Designing a nanobody against Pancreas/duodenum homeobox protein 1

The target is Pancreas/duodenum homeobox protein 1, from Desulfovibrionales.

Target sequence: MQAVFTPEVLEQIFPPERSHDFFEALYGDADDAAFDIQMGFAGANGEKVQFQFLLVQRPGKCLACNLTYGLPAVFSRHPVINIRKIVEEVADTLDLPASRLQWKLGQTEPRSHDLHAIPLTITIQPE

Starting nanobody, numbered sequentially along its chain: EVQLVESGGGVVQPGGSLRLSCAASGFPFKYFNFYWYRQAAGIERELIASIDKTGDTEYVDSVKGRFTISRDNSENTMYLQMNSLRAEDTGLYYCASEVFRPELGPIVPRIYWGQGTLVTVSS

Here is the predicted structure of the unmutated complex.
């Protein structure tokens, strides 16, 4: 799974433009954001594939000053994040129909003063 | 201030056509999904068509093939082209969008509605 979900593949699934567009939609100017959003691979075990959204503090900004704990609910429905499209692209990468994948967002996890994470668990359903 | 303003409603004969517009302001139009709802007398408001930010569309069965939702991001306007109109299409037509905004505290989704535009299909 790590050999499949390389940083290059994940950047194709969730490119930097998606992070920019999210903050442009939210604030009207992406330069007002305190962090960037990246997609990362966190591992796989059986039918579960673990991804995460990494909230990476921009230089000179304050990630901890932002209310990132509310973002999982926002990400689950936001048209720019578009979880449905992410899941479809993950399905394509795995050579599976998207209908076999279920997804769930976890709670925001502060990893450090400059890095928070939102877990994205994809579960492969039986046929 | 987020505002949605519908226009283009009117009286039309069965089999006729109308084009509804939904002009949006107060937030970046191109990043959000848009919806048309309609409400006939004595009935709850029903979703009839949707268009996502990428231009992908969905319709309820009763309007498939007759109605076309579209968007023009450069004009901040969504449209509903209604062809082959029937008496049962009579009602108040609303545009809507779910917009995510920073509030004091958390970012919250809010559904914004236009005032509605009346479509009457009668001979």
């Amino acid at each position: 799974m790590q050999a499949v979900f390389t940083p290059e593949v994940l950047e194709q699934i969730f490119p930097p433009e998606r992070s920019h567009d999210f903050f442009e939609a939210l604030y009207g100017d992406a330069d007002d954001a305190a962090f960037d959003i990246q997609m990362g691979f966190a591992g796989a075990n059986g039918e579960k594939v673990q991804f995460q959204f990494l909230l990476v503090q921009r230089p000179g900004k304050c990630l901890a000053c932002n209310l990132t704990y509310g973002l999982p609910a926002v990400f689950s429905r936001h048209p720019v994040i578009n979880i449905r499209k992410i899941v479809e692209e993950v399905a394509d990468t795995l050579d599976l129909p998207a209908s076999r994948l279920q997804w769930k967002l976890g709670q925001t996890e502060p990893r450090s003063h400059d890095l928070h994470a939102i877990p994205l668990t994809i579960t492969i359903q039986p046929e | 201030e987020v505002q949605l303003v519908e226009s283009g409603g009117g009286v039309v004969q069965p089999g006729g056509s109308l084009r509804l517009s939904c002009a949006a302001s107060g937030f970046p139009f191109k990043y959000f999904n848009f919806y048309w709802y309609r409400q006939a007398a004595g009935i709850e408001r029903e979703l009839i068509a949707s268009i996502d930010k990428t231009g992908d569309t969905e319709y309820v069965d009763s309007v498939k093939g007759r109605f076309t939702i579209s968007r023009d991001n450069s004009e901040n306007t969504m449209y509903l082209q209604m062809n082959s109109l029937r008496a049962e299409d009579t009602g108040l037509y609303y545009c809507a969008s779910e917009v995510f905004r920073p509030e004091l505290g958390p970012i919250v989704p809010r559904i914004y509605w236009g005032q509605g535009t009346l479509v009457t299909v009668s001979s």

All structures and binding effects here are computed rather than measured.

1. Does F32L make this nanobody a weaker binder? Yes, it is predicted to be far weaker. Phe32 in the binder's CDR1 rests against target Ala25, and with leucine no reliable binding arrangement emerges. Both side chains are hydrophobic, so the ring's size or flatness probably matters. Phe32 stays.

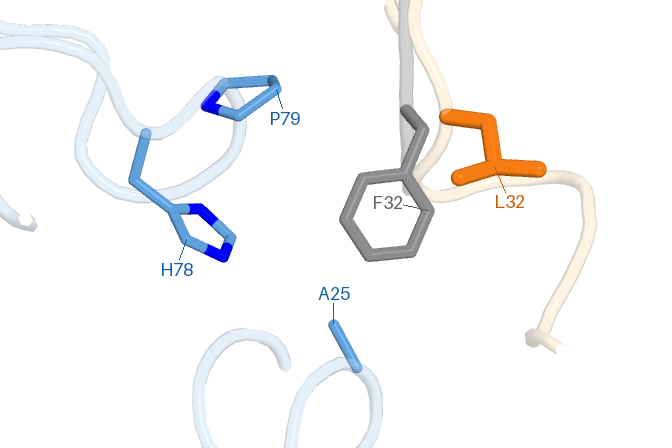
F32L is overlaid on the earlier pose near target Ala25, His78 and Pro79, with the old side chain gray, the new one orange and target residues blue. Only one of the repeated predictions is pictured each time, with dashes for its possible hydrogen bonds; some don't hold up in repeat predictions, and the text doesn't count them.

2. May I ask whether F27E/F100R is bad news for binding? Yes, predicted binding falls sharply, and both edits are dropped. Binder Phe27 has no consistent target contact, but Phe100 in CDR3 lies against target Val74, Arg77, His78 and Pro79. The edited binder cannot be placed confidently. A positive charge beside Arg77 may be unwelcome, though F27E could also disturb CDR1.

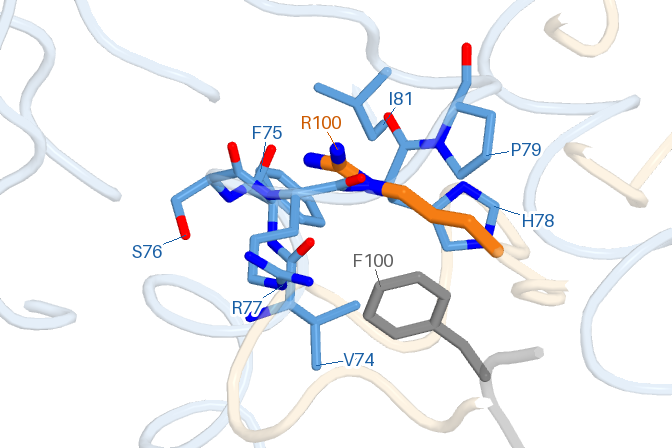
F100R is overlaid on the earlier pose near target Val74, Arg77, His78 and Pro79.

3. Were the binder to carry N33W, how would it fare against the best design so far? Likely far worse. Asn33 in CDR1 touches target Pro79, whereas the tryptophan design finds no convincing fit. The large ring may simply lack room, and the binder keeps Asn33.

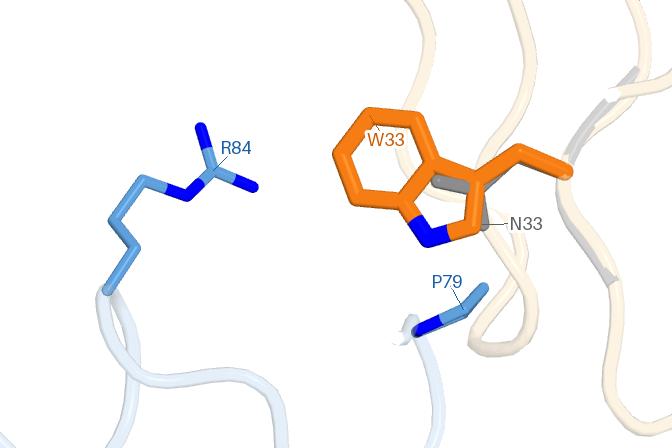
N33W is overlaid on the earlier pose beside target Pro79 and Arg84.

4. Does Y31W/P102L/I107W compromise recognition of the target? Yes, severely, in the prediction. Binder Tyr31 in CDR1 lies across target Asp21, Glu24, Ala25 and Val80. In CDR3, Pro102 meets target Leu26 and Tyr27, and Ile107 meets target Leu26 and Val74. Enlarging all three leaves the binding position uncertain, perhaps through crowding, but no single edit can be blamed. The starting design stands.

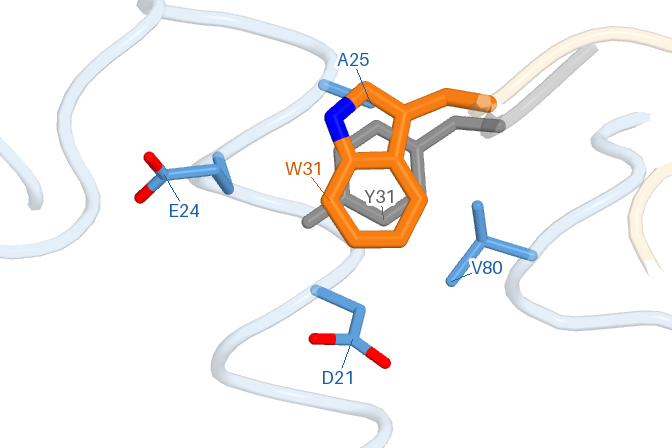
Y31W is shown with target Asp21, Glu24, Ala25 and Val80.

5. Does P106R weaken binding? No, predicted binding strengthens, and the edit is kept. This CDR3 position only grazes target Leu67, as either proline or arginine, so its own contacts do not explain the gain. Elsewhere, binder Tyr31 gains a hydrogen bond to target Glu24, suggesting that the loops settle differently.

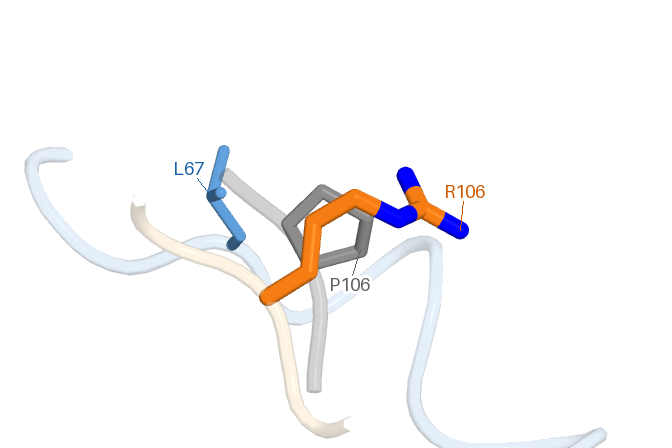
P106R is shown beside target Leu67.

6. Is Y31A/P102D bad news for binding? Yes, the design is predicted to be far worse than the best so far and is discarded. No dependable complex emerges. Alanine removes the binder ring covering target Asp21, Glu24, Ala25 and Val80, along with the hydrogen bond to Glu24. Aspartate puts a charge where binder Pro102 meets target Leu26 and Tyr27. Either change could be costly.

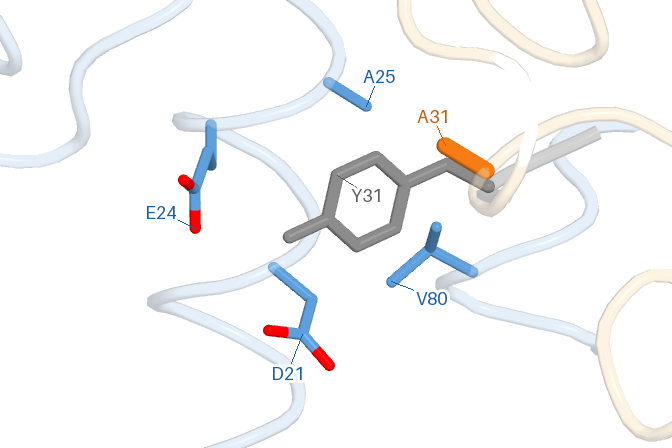
Y31A is overlaid on the earlier pose near target Asp21, Glu24, Ala25 and Val80.

7. How would a binder carrying Y31M/F32W/P109W compare with the best design so far? Likely far worse, so none is kept. Methionine lacks the ring and hydrogen-bonding hydroxyl of binder Tyr31. The tryptophans add bulk where binder Phe32 meets target Ala25 and Pro79, and where Pro109 in CDR3 meets target Arg77. With no trustworthy placement and all edits made together, the cause stays open.

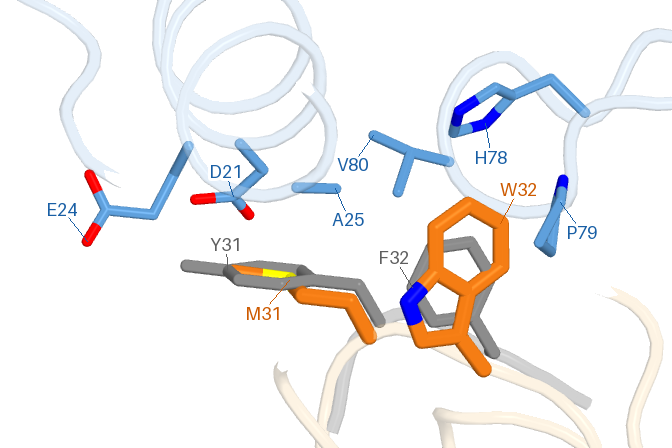
Y31M and F32W are shown with target Asp21, Glu24, Ala25, His78, Pro79 and Val80.

8. Does P28V/F32Y compromise recognition? No, modelled recognition improves, and both edits carry forward. In CDR1, Pro28 rests on target Ala25, while its valine replacement only brushes target Glu24 and Gly28. Binder Tyr32 gives up contact with target Pro79, but keeps a ring against Ala25 and adds a hydrogen bond to that residue's backbone. This bond plausibly helps, although valine may contribute too.

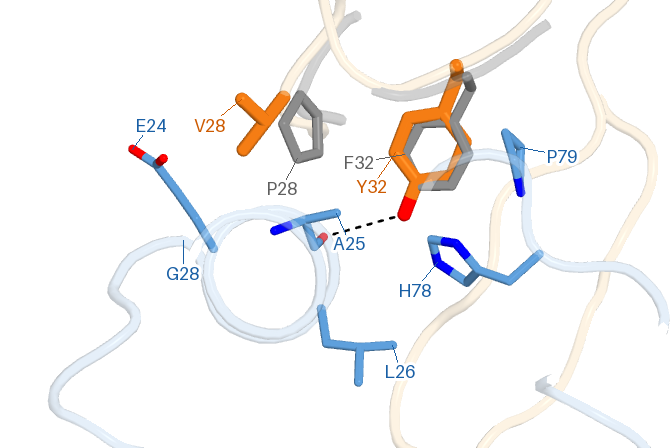
F32Y and P28V are shown near target Glu24, Ala25, Gly28 and Pro79.

9. Does K53P/P102V make the nanobody a weaker binder? No, predicted binding is about the same. Lys53 in CDR2 touches target Pro79 and Val80, and proline retains only Pro79. Binder Val102 reaches target Leu26 and Tyr27, where Pro102 now meets only Tyr27. A loss and a gain may cancel, or neither may matter much. The pair is not adopted.

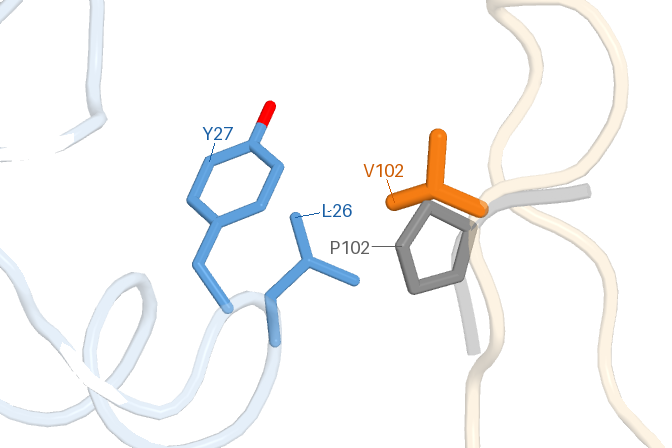
P102V is shown with target Leu26 and Tyr27.

10. May I ask whether Y32F/F100V is bad news for binding? Yes, the computed loss is large, and both edits are rejected. Binder Phe32 still touches target Ala25 but has no hydroxyl to bond with its backbone. Binder Val100 holds target Val74 and His78 but loses Arg77 and Pro79, probably for lack of reach. Both losses may count.

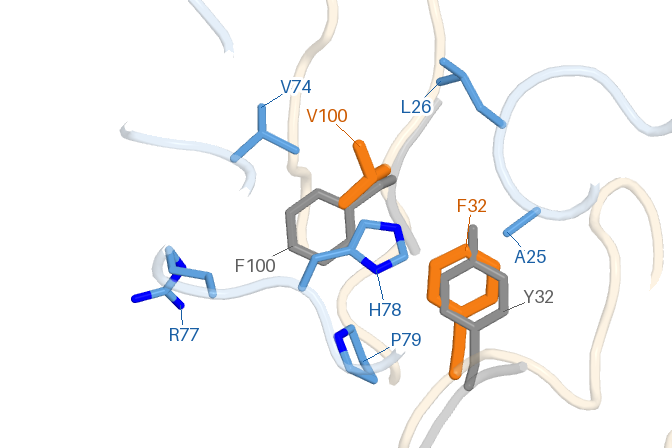
F100V and Y32F are shown near target Ala25, Val74, Arg77, His78 and Pro79.

11. Were the binder to carry T54G/E58K/L104G, how would it fare? Likely better than the best design so far, so all three are kept. Positions 54 and 58 in CDR2 make no lasting target contact before or after. In CDR3, Gly104 skims target Leu67, where leucine has no stable contact. These contacts do not explain the gain, which might reflect altered flexibility or charge.

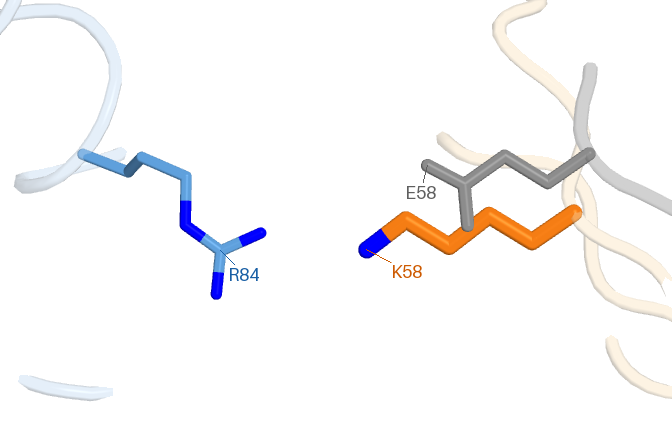
E58K is shown with target Arg84.

12. Does Y31F/P102A compromise recognition? Yes, predicted recognition declines, and the pair is dropped. Binder Phe31 covers the same target residues as tyrosine, but loses the hydrogen bonds that Tyr31 now makes to target Asp21 and Glu24. Binder Ala102 trades proline's packing against target Tyr27 for faint contact with Leu26 and Tyr27. The missing hydroxyl, the looser packing or both could be responsible.

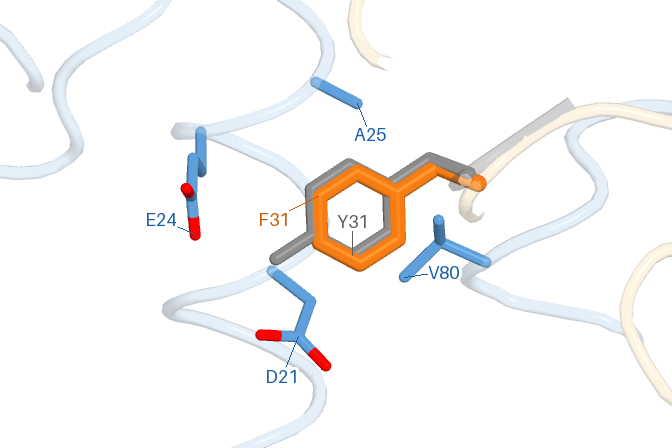
Y31F is shown with target Asp21, Glu24, Ala25 and Val80.

13. Does F34Y/P109G weaken binding? No, binding is predicted to strengthen, and both edits stay. Position 34 in CDR1 has no persistent target contact with either ring, and binder position 109 only grazes target Arg77 before and after. The effect appears indirect: binder Tyr32 gains contact with target Pro79, and Asp52 in CDR2 forms a salt bridge with target Arg84.

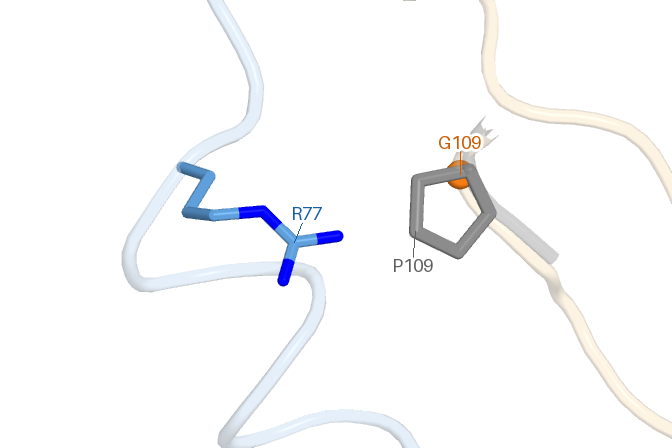
P109G is shown beside target Arg77.

14. Is K53Y/E98T bad news for binding? Yes, modelled binding worsens, so neither edit is kept. Binder Tyr53 preserves the contacts with target Pro79 and Val80 and adds a hydrogen bond to target Asp21. However, Glu98 in CDR3 forms a salt bridge with target Arg77, which the shorter, neutral threonine scarcely reaches. Losing that charge pair may outweigh the new bond.

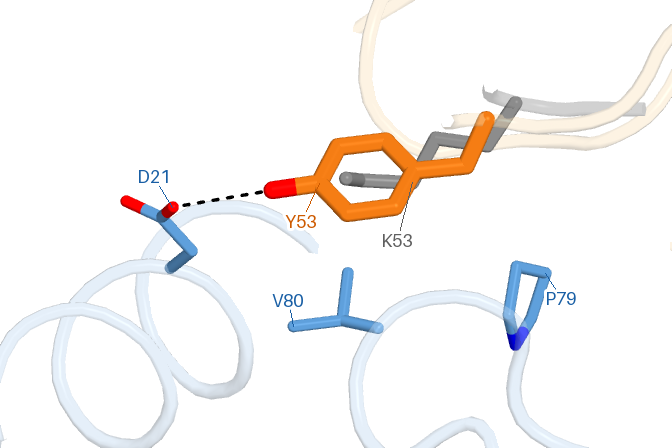
K53Y is shown with target Asp21, Pro79 and Val80.

15. With G109Q, how would the binder fare against the best design so far? Likely worse, so Gly109 stays. Glutamine forms a hydrogen bond to target Arg77, which glycine hardly touches, so the contacts alone do not explain the loss. Perhaps CDR3 benefits more from glycine's small size and backbone freedom than from an extra bond.

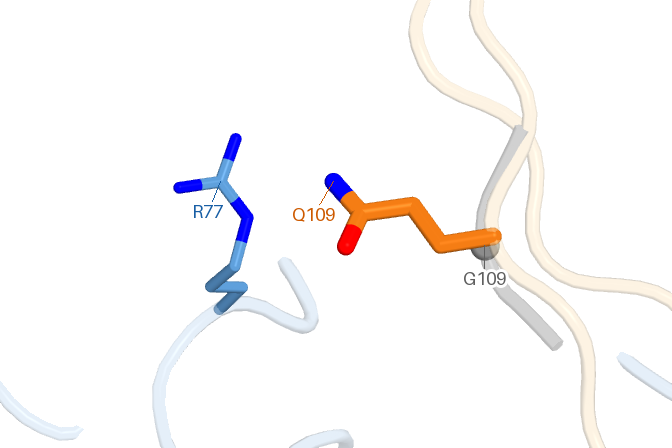
G109Q is shown beside target Arg77.

The best design overall carries P28V/F32Y/F34Y/T54G/E58K/L104G/P106R/P109G. It is predicted to bind far better than the starting design, with a confidently modelled interface.

Final sequence: EVQLVESGGGVVQPGGSLRLSCAASGFVFKYYNYYWYRQAAGIERELIASIDKGGDTKYVDSVKGRFTISRDNSENTMYLQMNSLRAEDTGLYYCASEVFRPEGGRIVGRIYWGQGTLVTVSS

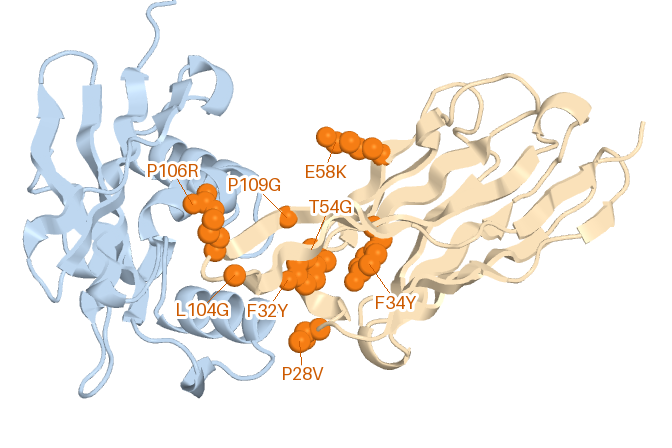
The whole final complex shows the target in pale blue and the binder in pale orange, with side chains that differ from the start as orange spheres.

The predictions favor aromatic side chains at the core of this interface. Binder Tyr31 covers target Ala25 and Val80 while hydrogen bonding to Asp21 and Glu24 on a target helix. Binder Tyr32 bonds to the backbone of target Ala25, and binder Phe100 spans target Val74, Arg77, His78 and Pro79.

Around that core, they favor acidic binder residues, Asp52 and Glu98, opposite target Arg84 and Arg77 respectively. Moderate nonpolar side chains at binder positions 102 and 107 suit target Leu26, Tyr27 and Val74, while binder Asn33 and Lys53 lean on target Pro79. At binder position 109, glycine is preferred to glutamine.

The predictions argue against leucine at binder position 32 and tryptophan at 33. Less certainly, because those edits come in groups, they discourage replacing Tyr31, Glu98 or Phe100, placing a charge at 102, or crowding the contact loops with tryptophan.